The target is the bacterial FAD assembly factor SdhE, with this sequence: MDILRKKLLFRSSHRGTKEMDILLGTFFKDNYDLLNEKELLEFKLLLMITDKALSDWLIMGKNAPEIDNIEISKRLKEYVIKRALKN
The starting binder is a nanobody, numbered sequentially along the chain shown: QVQLQESGGGLVMTGGSLRLSCAVSGRTSSVLVSAWFRQAPGKEREFVSGMMWDGSLKYSADSVKDRFTISRDKTKNTVYLQMNSLKPEDTAVYYCAAITPGGSNPTPDNIFETYWGQGTQVTVSS

Backbone model:
Amino acid sequence: MDILRKKLLFRSSHRGTKEMDILLGTFFKDNYDLLNEKELLEFKLLLMITDKALSDWLIMGKNAPEIDNIEISKRLKEYVIKRALKN
Amino acid sequence: QVQLQESGGGLVMTGGSLRLSCAVSGRTSSVLVSAWFRQAPGKEREFVSGMMWDGSLKYSADSVKDRFTISRDKTKNTVYLQMNSLKPEDTAVYYCAAITPGGSNPTPDNIFETYWGQGTQVTVSS
Repeated sequence: MDILRKKLLFRSSHRGTKEMDILLGTFFKDNYDLLNEKELLEFKLLLMITDKALSDWLIMGKNAPEIDNIEISKRLKEYVIKRALKN
Repeated sequence: QVQLQESGGGLVMTGGSLRLSCAVSGRTSSVLVSAWFRQAPGKEREFVSGMMWDGSLKYSADSVKDRFTISRDKTKNTVYLQMNSLKPEDTAVYYCAAITPGGSNPTPDNIFETYWGQGTQVTVSS
């Protein structure tokens, strides 16, 4: 695992709320080898968004064009619904 | 805590339609995914259709994807399942489910909690 991917794994797992740590961390852990360089940069941008803004967007369904414009955010939503439905 | 109450089940002829409703109450701000499952006698409960609570993504089992549609009323916390072209194989108890992030000690294996309604019977006769 390269340095960028190691940093992103750590940052996605250590954000400050347990729910976001788990959702973002497992998403990246499950997909890190499948992401190209563009997608890694998009994930880095996603991690710069506060946990409150991400939670409002992901859980509360609030409109957030700045998040929707980051293409990897769609893959995050797909991951969440598929993982939730496997219960 | 999330509470769910299904309604709209009943007896219907093959080829008919029914619309199931699910009223969701309690800590609805925590809901990530709403879904419908069903359980026929002697079978395991199976996924039917689900959606992100914000409406951004819907997903249905292959066996129903052309006939059943999940939706949500944004002004109420109510989830619907429109069932068209019903077949005897669709006979089951249908359960509404709300899926939230896990509780106080989430792990990768239990990051979700599922809350269930009581179920509503759908019977499709020839």
Every structure here is a model, and every verdict on binding rests on computed interface scores, not on experiments.

## Tyr59Phe in CDR2

The predicted effect of Tyr59Phe on binding is unfavorable, so the starting design stays as the parent. The substitution keeps the aromatic ring and removes only its hydroxyl group. Neither version settles into a modelled pose that can be trusted, so there are no reliable contacts to compare. The loss of a polar group may matter here, but that is an inference from the chemistry alone.

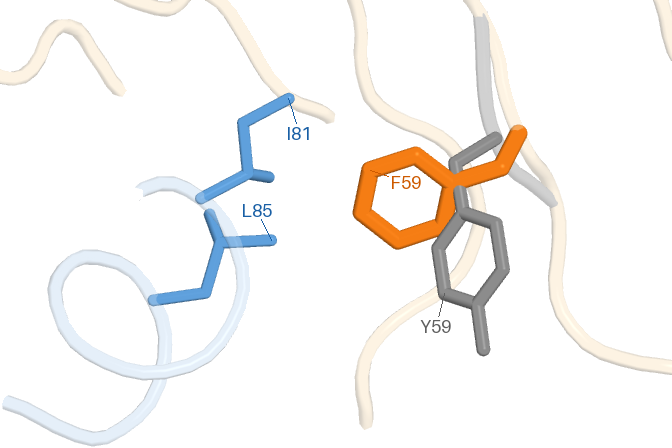
Close-up of Tyr59Phe, with the old side chain gray, the new one orange and the target's Ile81 and Leu85 blue; the old binder is laid onto the new pose. Dashes in these pictures mark polar contacts in a single prediction; only those that persist from model to model count as bonds in the text.

## Met52Phe in CDR2

Versus the parent, Met52Phe is predicted to bind about equally well, and the parent is kept. The substitution trades a flexible, greasy side chain for a flat aromatic one. The placement on the target is again too uncertain to read, both before and after. Both side chains are large and hydrophobic, which may be why the exchange changes little.

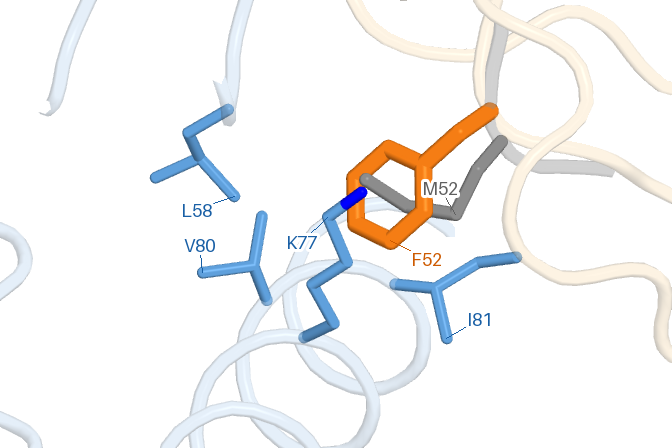
Close-up of Met52Phe with the target's Leu58, Lys77, Val80 and Ile81.

## Thr114Tyr in CDR3

The binder with Thr114Tyr is a stronger predicted hit than the parent, and it becomes the new parent. The old threonine has no dependable modelled contacts, because the design carrying it has no dependable pose. The new tyrosine does have one: its side chain hydrogen-bonds to the backbone of the target's Ala84. A tyrosine offers both a broad ring and a polar tip, and the improvement plausibly comes from having a side chain large enough to reach the target here.

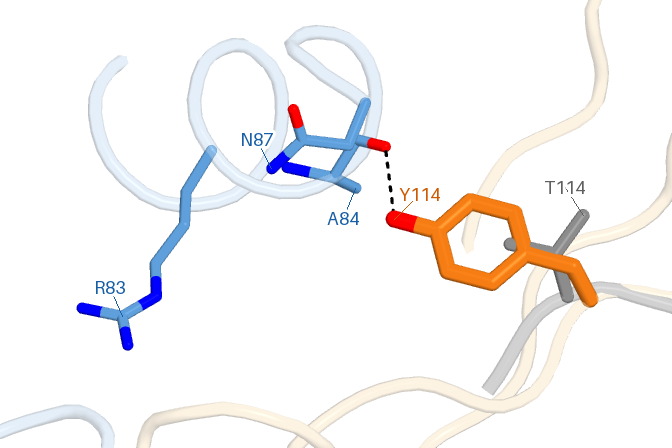
Close-up of Thr114Tyr with the target's Arg83, Ala84 and Asn87.

## Phe112Tyr in CDR3

A comment on Phe112Tyr: it seems, by prediction, to hurt binding, and the parent stands. In the parent, Phe112 rests against Val80, Arg83 and Ala84 of the target. Tyr112 keeps Arg83 and Ala84 but exchanges Val80 for Leu23. The ring is still there, so the likelier problem is the added hydroxyl, a polar group placed among mostly hydrophobic neighbors.

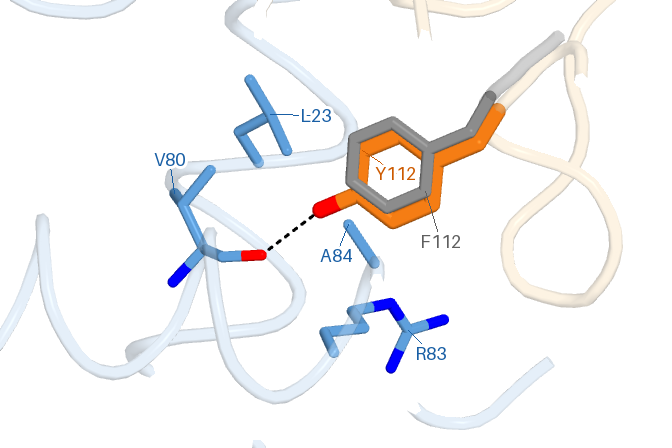
Close-up of Phe112Tyr with the target's Leu23, Val80, Arg83 and Ala84.

## Leu32Asp in CDR1 with Gly103Asp in CDR3

So here's the deal with the Leu32Asp and Gly103Asp variant: it is predicted to bind the target far worse, and the parent is unchanged. In the parent, Leu32 lies against the target's Ile59, while Gly103 has no lasting contact. With both aspartates in place, the model no longer gives a pose worth reading. A negative charge replacing a greasy side chain beside Ile59 is a reasonable suspect, but the two substitutions arrive together and their shares cannot be separated.

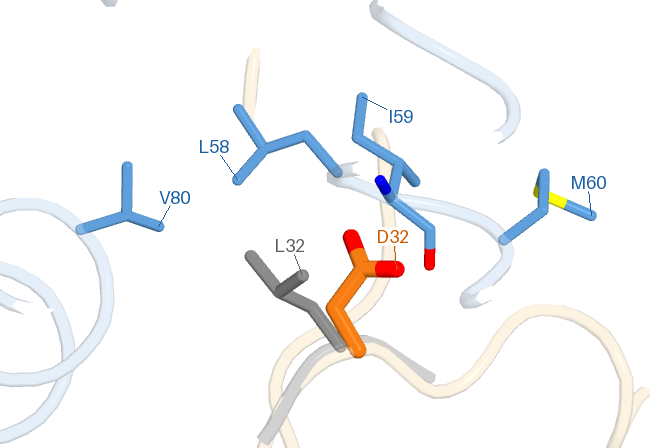
Close-up of Leu32Asp with the target's Leu58, Ile59, Met60 and Val80, the variant laid onto the earlier design's pose.

## Pro101Leu with Pro106Ala, both in CDR3

The predicted effect of Pro101Leu and Pro106Ala on binding is strongly favorable, and this design becomes the parent. Pro101 sits against the target's Ile59, whereas Leu101 moves to Glu19. Pro106 touches Lys18 and Ile22, and the smaller Ala106 meets the same pair only lightly. These local changes do not explain so large a gain. The more telling differences are elsewhere: Ser29 now meets the target's Met60, Leu32 meets Leu58 and Tyr59 meets Ile81. The loop may let CDR1 and CDR2 sit closer, though neither substitution can be credited alone.

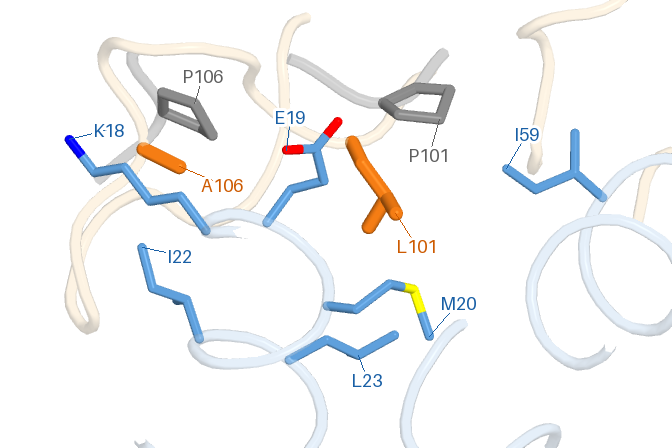
Close-up of Pro101Leu and Pro106Ala with the target's Lys18, Glu19, Met20, Ile22, Leu23 and Ile59.

## Leu101Ala in CDR3

Versus the parent, Leu101Ala is predicted to bind worse, so Leu101 stays. Both the leucine and the alanine lie against the target's Glu19, so the list of contacts does not tell them apart. What differs is size. Alanine covers less surface, and that lost bulk is the probable cost. This design tests position 101 by itself, and shows that the leucine is worth having over a smaller side chain.

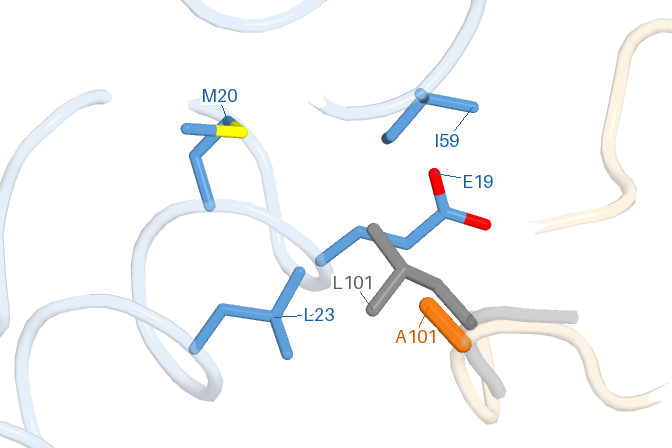
Close-up of Leu101Ala with the target's Glu19, Met20, Leu23 and Ile59.

## Ser30Lys in CDR1 with Ile111Leu in CDR3

The binder with Ser30Lys and Ile111Leu is a comparable predicted hit to the parent, which is retained. Residue 30 only grazes the target's Ile59, as serine or as lysine. Ile111 rests on Ile22 and Arg83, and Leu111 keeps both while adding Leu23 and Thr26. Those extra contacts bring no predicted advantage. Either they count for little or the lysine offsets them, and the pair cannot say which.

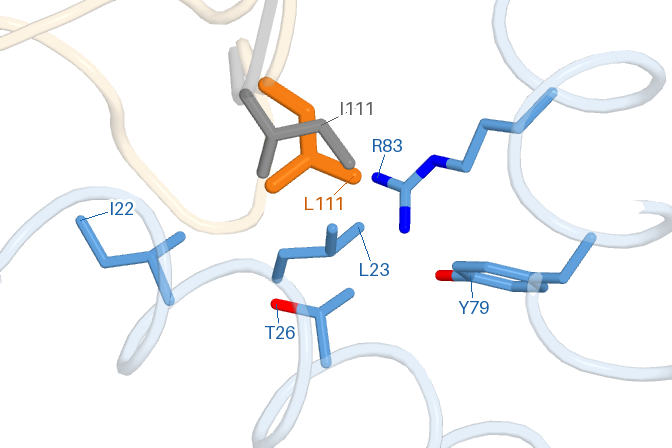
Close-up of Ile111Leu with the target's Ile22, Leu23, Thr26, Tyr79 and Arg83.

## Asp109Glu in CDR3

A comment on Asp109Glu: by prediction, it seems not to matter for binding, and the parent carries on. Asp109 lies at the edge of the interface, in slight contact with the target's Arg83, and Glu109 does the same. The substitution preserves the negative charge and lengthens the side chain a little. With the charge unchanged beside a positive residue, a neutral result is unsurprising.

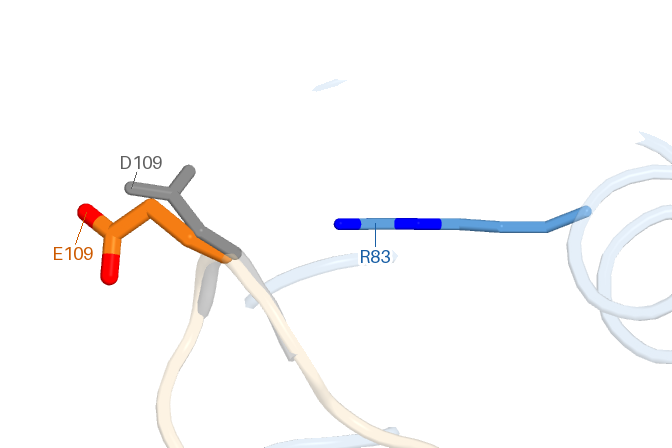
Close-up of Asp109Glu with the target's Arg83.

## Asp54His in CDR2 with Ile111Thr in CDR3

So here's the deal with the Asp54His and Ile111Thr variant: it is predicted to bind the target about the same, and the parent is kept. Asp54 sits on the target's Gly61 and forms a salt bridge with Lys77. His54 gives up the salt bridge and covers Met60 and Gly61 instead. Thr111 stays on Ile22 but meets Arg83 through a hydrogen bond.

Other contacts shift as well. Leu101 reaches the target's Leu23 and the backbone of Ala106 hydrogen-bonds to Lys18, while Ser29 loses Met60, Leu32 loses Leu58 and Phe112 loses Val80. Gains and losses may simply cancel, and the separate effects remain unknown.

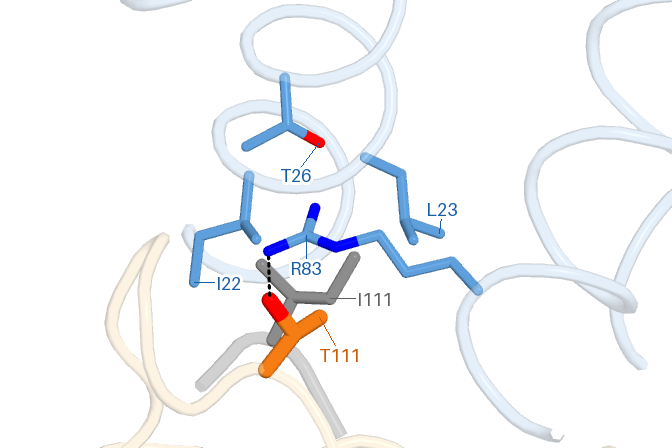
Close-up of Ile111Thr with the target's Ile22, Leu23, Thr26 and Arg83.

## Gly102Tyr with Phe112Gln, both in CDR3

The predicted effect of Gly102Tyr and Phe112Gln on binding is strongly unfavorable, and the parent holds. Residue 102 has a glancing contact with the target's Glu19 before and after. At 112, the phenylalanine's contact with Val80, Arg83 and Ala84 gives way to a glutamine that still touches Arg83 and Ala84, with its side chain hydrogen-bonding to the backbone of Val80 and Ala84. Val33 also loses the target's Leu85. Perhaps the new hydrogen bonds cannot replace the greasy aromatic surface, although Gly102Tyr may share the blame.

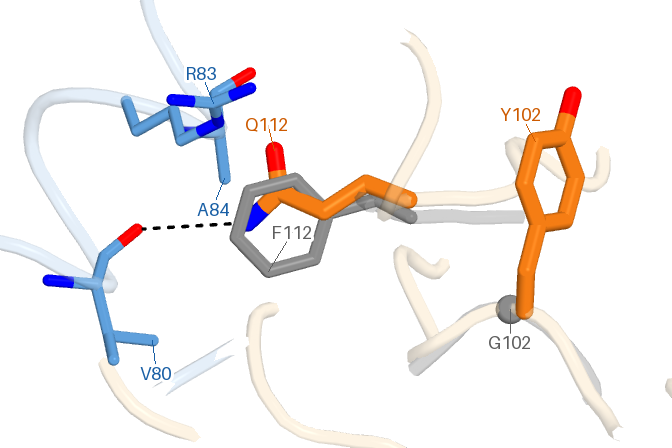
Close-up of Phe112Gln and Gly102Tyr with the target's Val80, Arg83 and Ala84.

## Val33Lys in CDR1 with Ser104Tyr in CDR3

Versus the parent, Val33Lys with Ser104Tyr is predicted to bind far worse, and neither substitution is carried forward. Val33 nestles against the target's Ile81, Ala84 and Leu85, and the backbone of Ser104 hydrogen-bonds to Lys18. In the variant, no dependable pose remains from which to read either position. A positive charge pushed into that hydrophobic patch is a likely cause, but the tyrosine at 104 cannot be cleared.

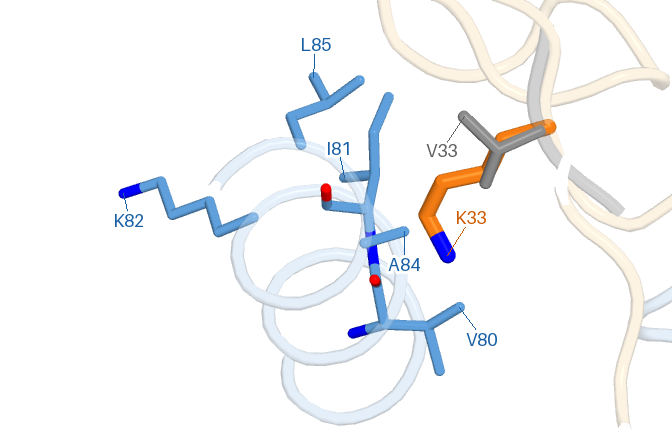
Close-up of Val33Lys with the target's Val80, Ile81, Lys82, Ala84 and Leu85, the variant laid onto the earlier design's pose.

## Asp54Ala in CDR2

The binder with Asp54Ala is a stronger predicted hit than the parent, and it takes over as the parent. Asp54 has its contact with the target's Gly61 and its salt bridge with Lys77. Ala54 drops the salt bridge and makes only light contact with Leu58, Ile59, Met60 and Gly61. The backbone of Ala106 also gains a hydrogen bond to Lys18.

Losing a salt bridge might look costly, yet the prediction goes the other way. A small, uncharged side chain may simply suit these mostly hydrophobic neighbors better than a charged one.

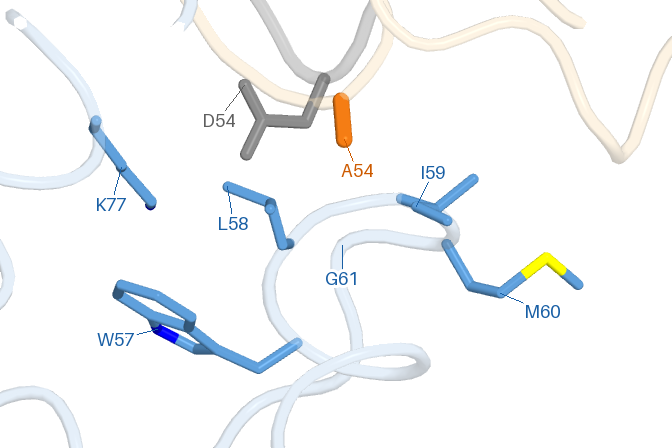
Close-up of Asp54Ala with the target's Trp57, Leu58, Ile59, Met60, Gly61 and Lys77.

## Ile99Gly in CDR3

A comment on Ile99Gly: by prediction, it seems to hurt binding badly, so the parent remains. Ile99 rests on the target's Ala84, and Gly99 has no lasting contact at all. Val33 also loses Leu85, and the backbone of Ala106 loses its hydrogen bond to Lys18. Two new contacts, a hydrogen bond from the binder's Lys74 side chain to the backbone of the target's Met60 and Ile111 against Thr26, do not make up for this. The simplest reading is that removing a whole hydrophobic side chain leaves the area around Ala84 poorly filled.

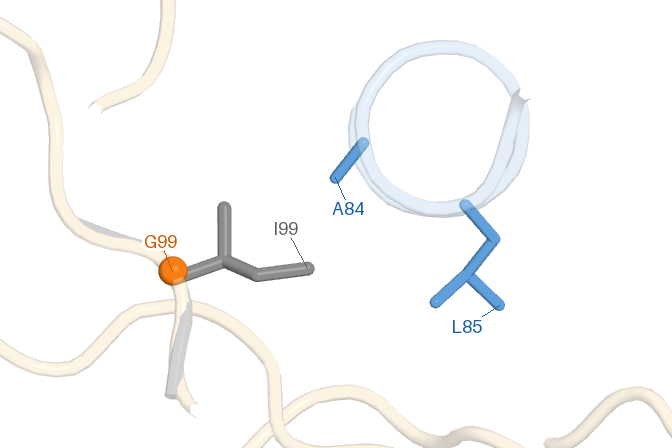
Close-up of Ile99Gly with the target's Ala84 and Leu85.

## Ser104Asn in CDR3

So here's the deal with the Ser104Asn variant: it is predicted to bind the target about the same, and the parent is not replaced. The backbone of residue 104 hydrogen-bonds to the target's Lys18 with either side chain. The backbone of Gly103 adds a hydrogen bond to Glu19, without a visible predicted benefit. Because the main contact at 104 comes from the backbone, exchanging one modest polar side chain for another plausibly changes little.

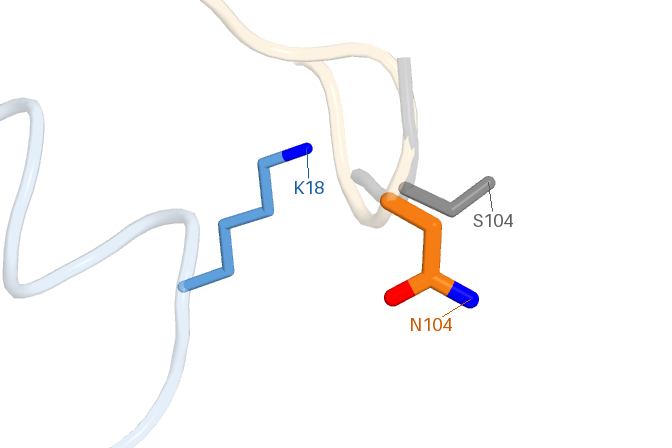
Close-up of Ser104Asn with the target's Lys18.

## Met52Tyr in CDR2

The predicted effect of Met52Tyr on binding is null, and the parent keeps its methionine. Met52 covers the target's Val80 and Ile81. Tyr52 keeps both, adds Leu58 and Lys77, and hydrogen-bonds through its side chain to the backbone of Lys77 and Ile81. Ile111 also gains Thr26.

On paper this looks like progress, but CDR1 pays for it: Ser29 loses Met60, Leu32 loses Val80 and Val33 loses Ala84. The larger side chain may be gaining its contacts at the expense of its neighbors.

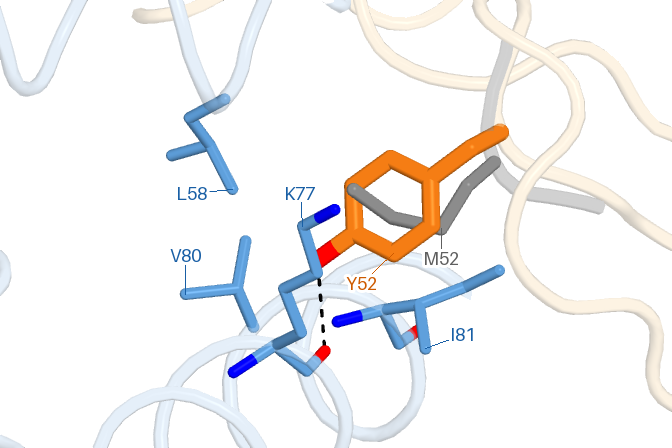
Close-up of Met52Tyr with the target's Leu58, Lys77, Val80 and Ile81.

## Ser30Thr in CDR1

Versus the parent, Ser30Thr is predicted to bind about equally well, and the parent stays in place. Both residues skim the target's Ile59 without settling on it. Threonine adds a little bulk and keeps the hydroxyl, so with so slight a contact at stake, a small change in size probably has little to act on.

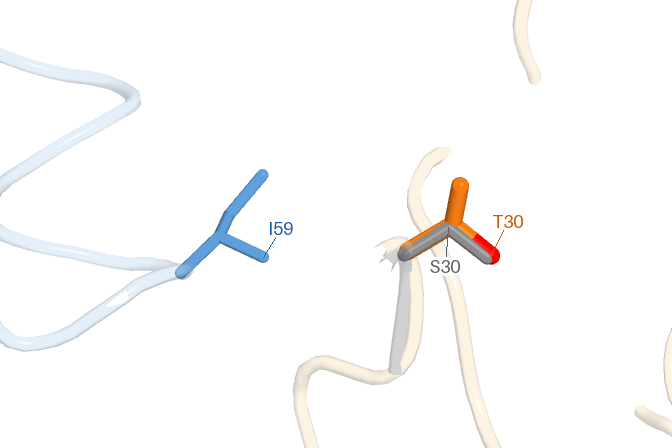
Close-up of Ser30Thr with the target's Ile59.

## Val31Ile in CDR1

The binder with Val31Ile is a comparable predicted hit to the parent, which is again retained. Valine and isoleucine alike come only marginally close to the target's Ile59. The backbone hydrogen bond from Ala106 to Lys18 disappears, yet the prediction hardly moves. The added bulk seems to find no useful surface.

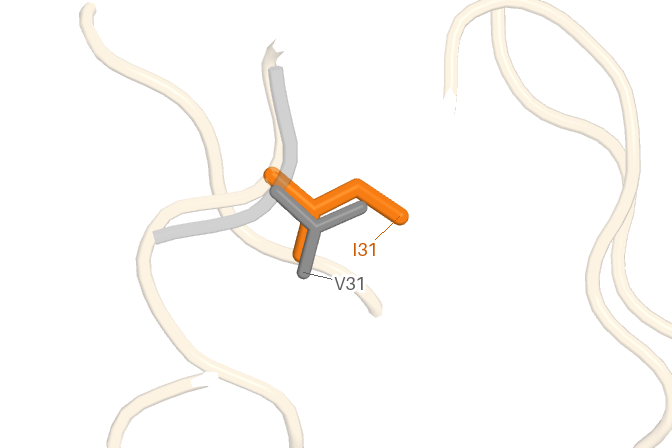
Close-up of Val31Ile, with no target residue close enough to be drawn.

## Gly50Glu in CDR2 with Asp109Pro in CDR3

A comment on Gly50Glu with Asp109Pro: by prediction, the pair seems to hurt binding badly, and the parent is left as it was. Gly50 lies in light contact with the target's Ile81 and Leu85, and Asp109 just meets Arg83. With both substitutions, the model offers no reliable pose. A large, charged glutamate facing two hydrophobic residues is a plausible culprit, but Asp109Pro comes with it and its part is unknown.

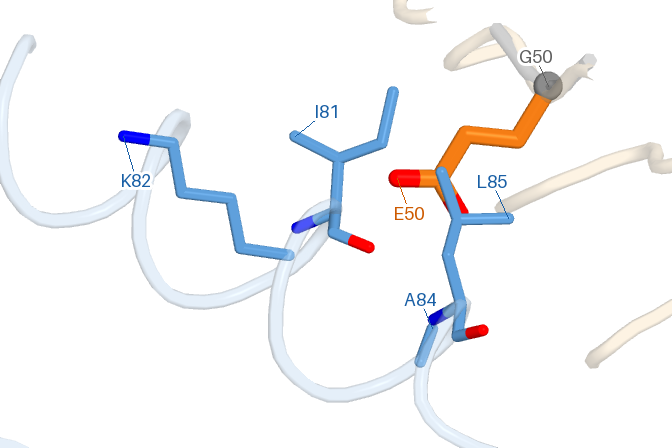
Close-up of Gly50Glu with the target's Ile81, Lys82, Ala84 and Leu85, the variant laid onto the earlier design's pose.

## The best design and what this target wants

The best design is the parent from Asp54Ala, which also carries Thr114Tyr, Pro101Leu and Pro106Ala. It is predicted to be a far stronger binder than the starting design, with moderate confidence in its modelled interface. Its sequence is: QVQLQESGGGLVMTGGSLRLSCAVSGRTSSVLVSAWFRQAPGKEREFVSGMMWAGSLKYSADSVKDRFTISRDKTKNTVYLQMNSLKPEDTAVYYCAAITLGGSNATPDNIFEYYWGQGTQVTVSS

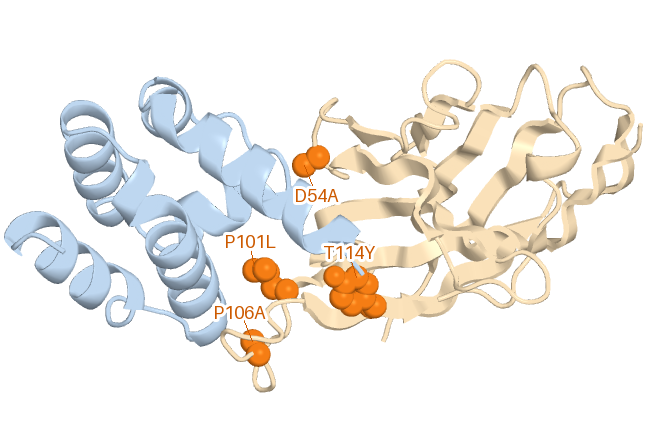
The whole final complex, with the target pale blue, the binder pale orange and the side chains that differ from the start shown as orange spheres.

The predictions favor a binder that covers a largely hydrophobic surface on SdhE, formed by the target's Leu58, Ile59, Met60, Val80, Ile81, Ala84 and Leu85. Leu32 and Val33 in CDR1, Met52 and Tyr59 in CDR2, and Ile99 and Phe112 in CDR3 do much of this work in the model. Framework residue Phe47 adds contact with Leu85.

Position 112 favors a plain aromatic ring: tyrosine is predicted to be worse, and glutamine far worse, though only in company with Gly102Tyr. Position 99 needs hydrophobic bulk in place of glycine, and position 101 favors leucine over alanine. Position 114 favors tyrosine over threonine, and position 54 favors a small, uncharged alanine over aspartate, even at the price of a salt bridge. At 59, tyrosine is favored over phenylalanine, although that comparison was made without a reliable pose.

Near the target's Lys18 and Arg83, the binder's backbone at 104, 106 and 108 supplies hydrogen bonds. Serine and asparagine are equally acceptable at 104. Positions 30, 31, 52 and 109 also tolerate the modest single changes tried there, and 111 appears tolerant, though it was changed only alongside other positions.

The main thing to avoid is charge facing the hydrophobic surface. Designs that place it at 32, 33 or 50 all fare far worse by prediction, but each carries a second substitution, so this remains a strong suspicion and not an isolated result. It is also unwise to judge a substitution by its new contacts alone: Met52Tyr gains several, and its predicted binding stays where it was.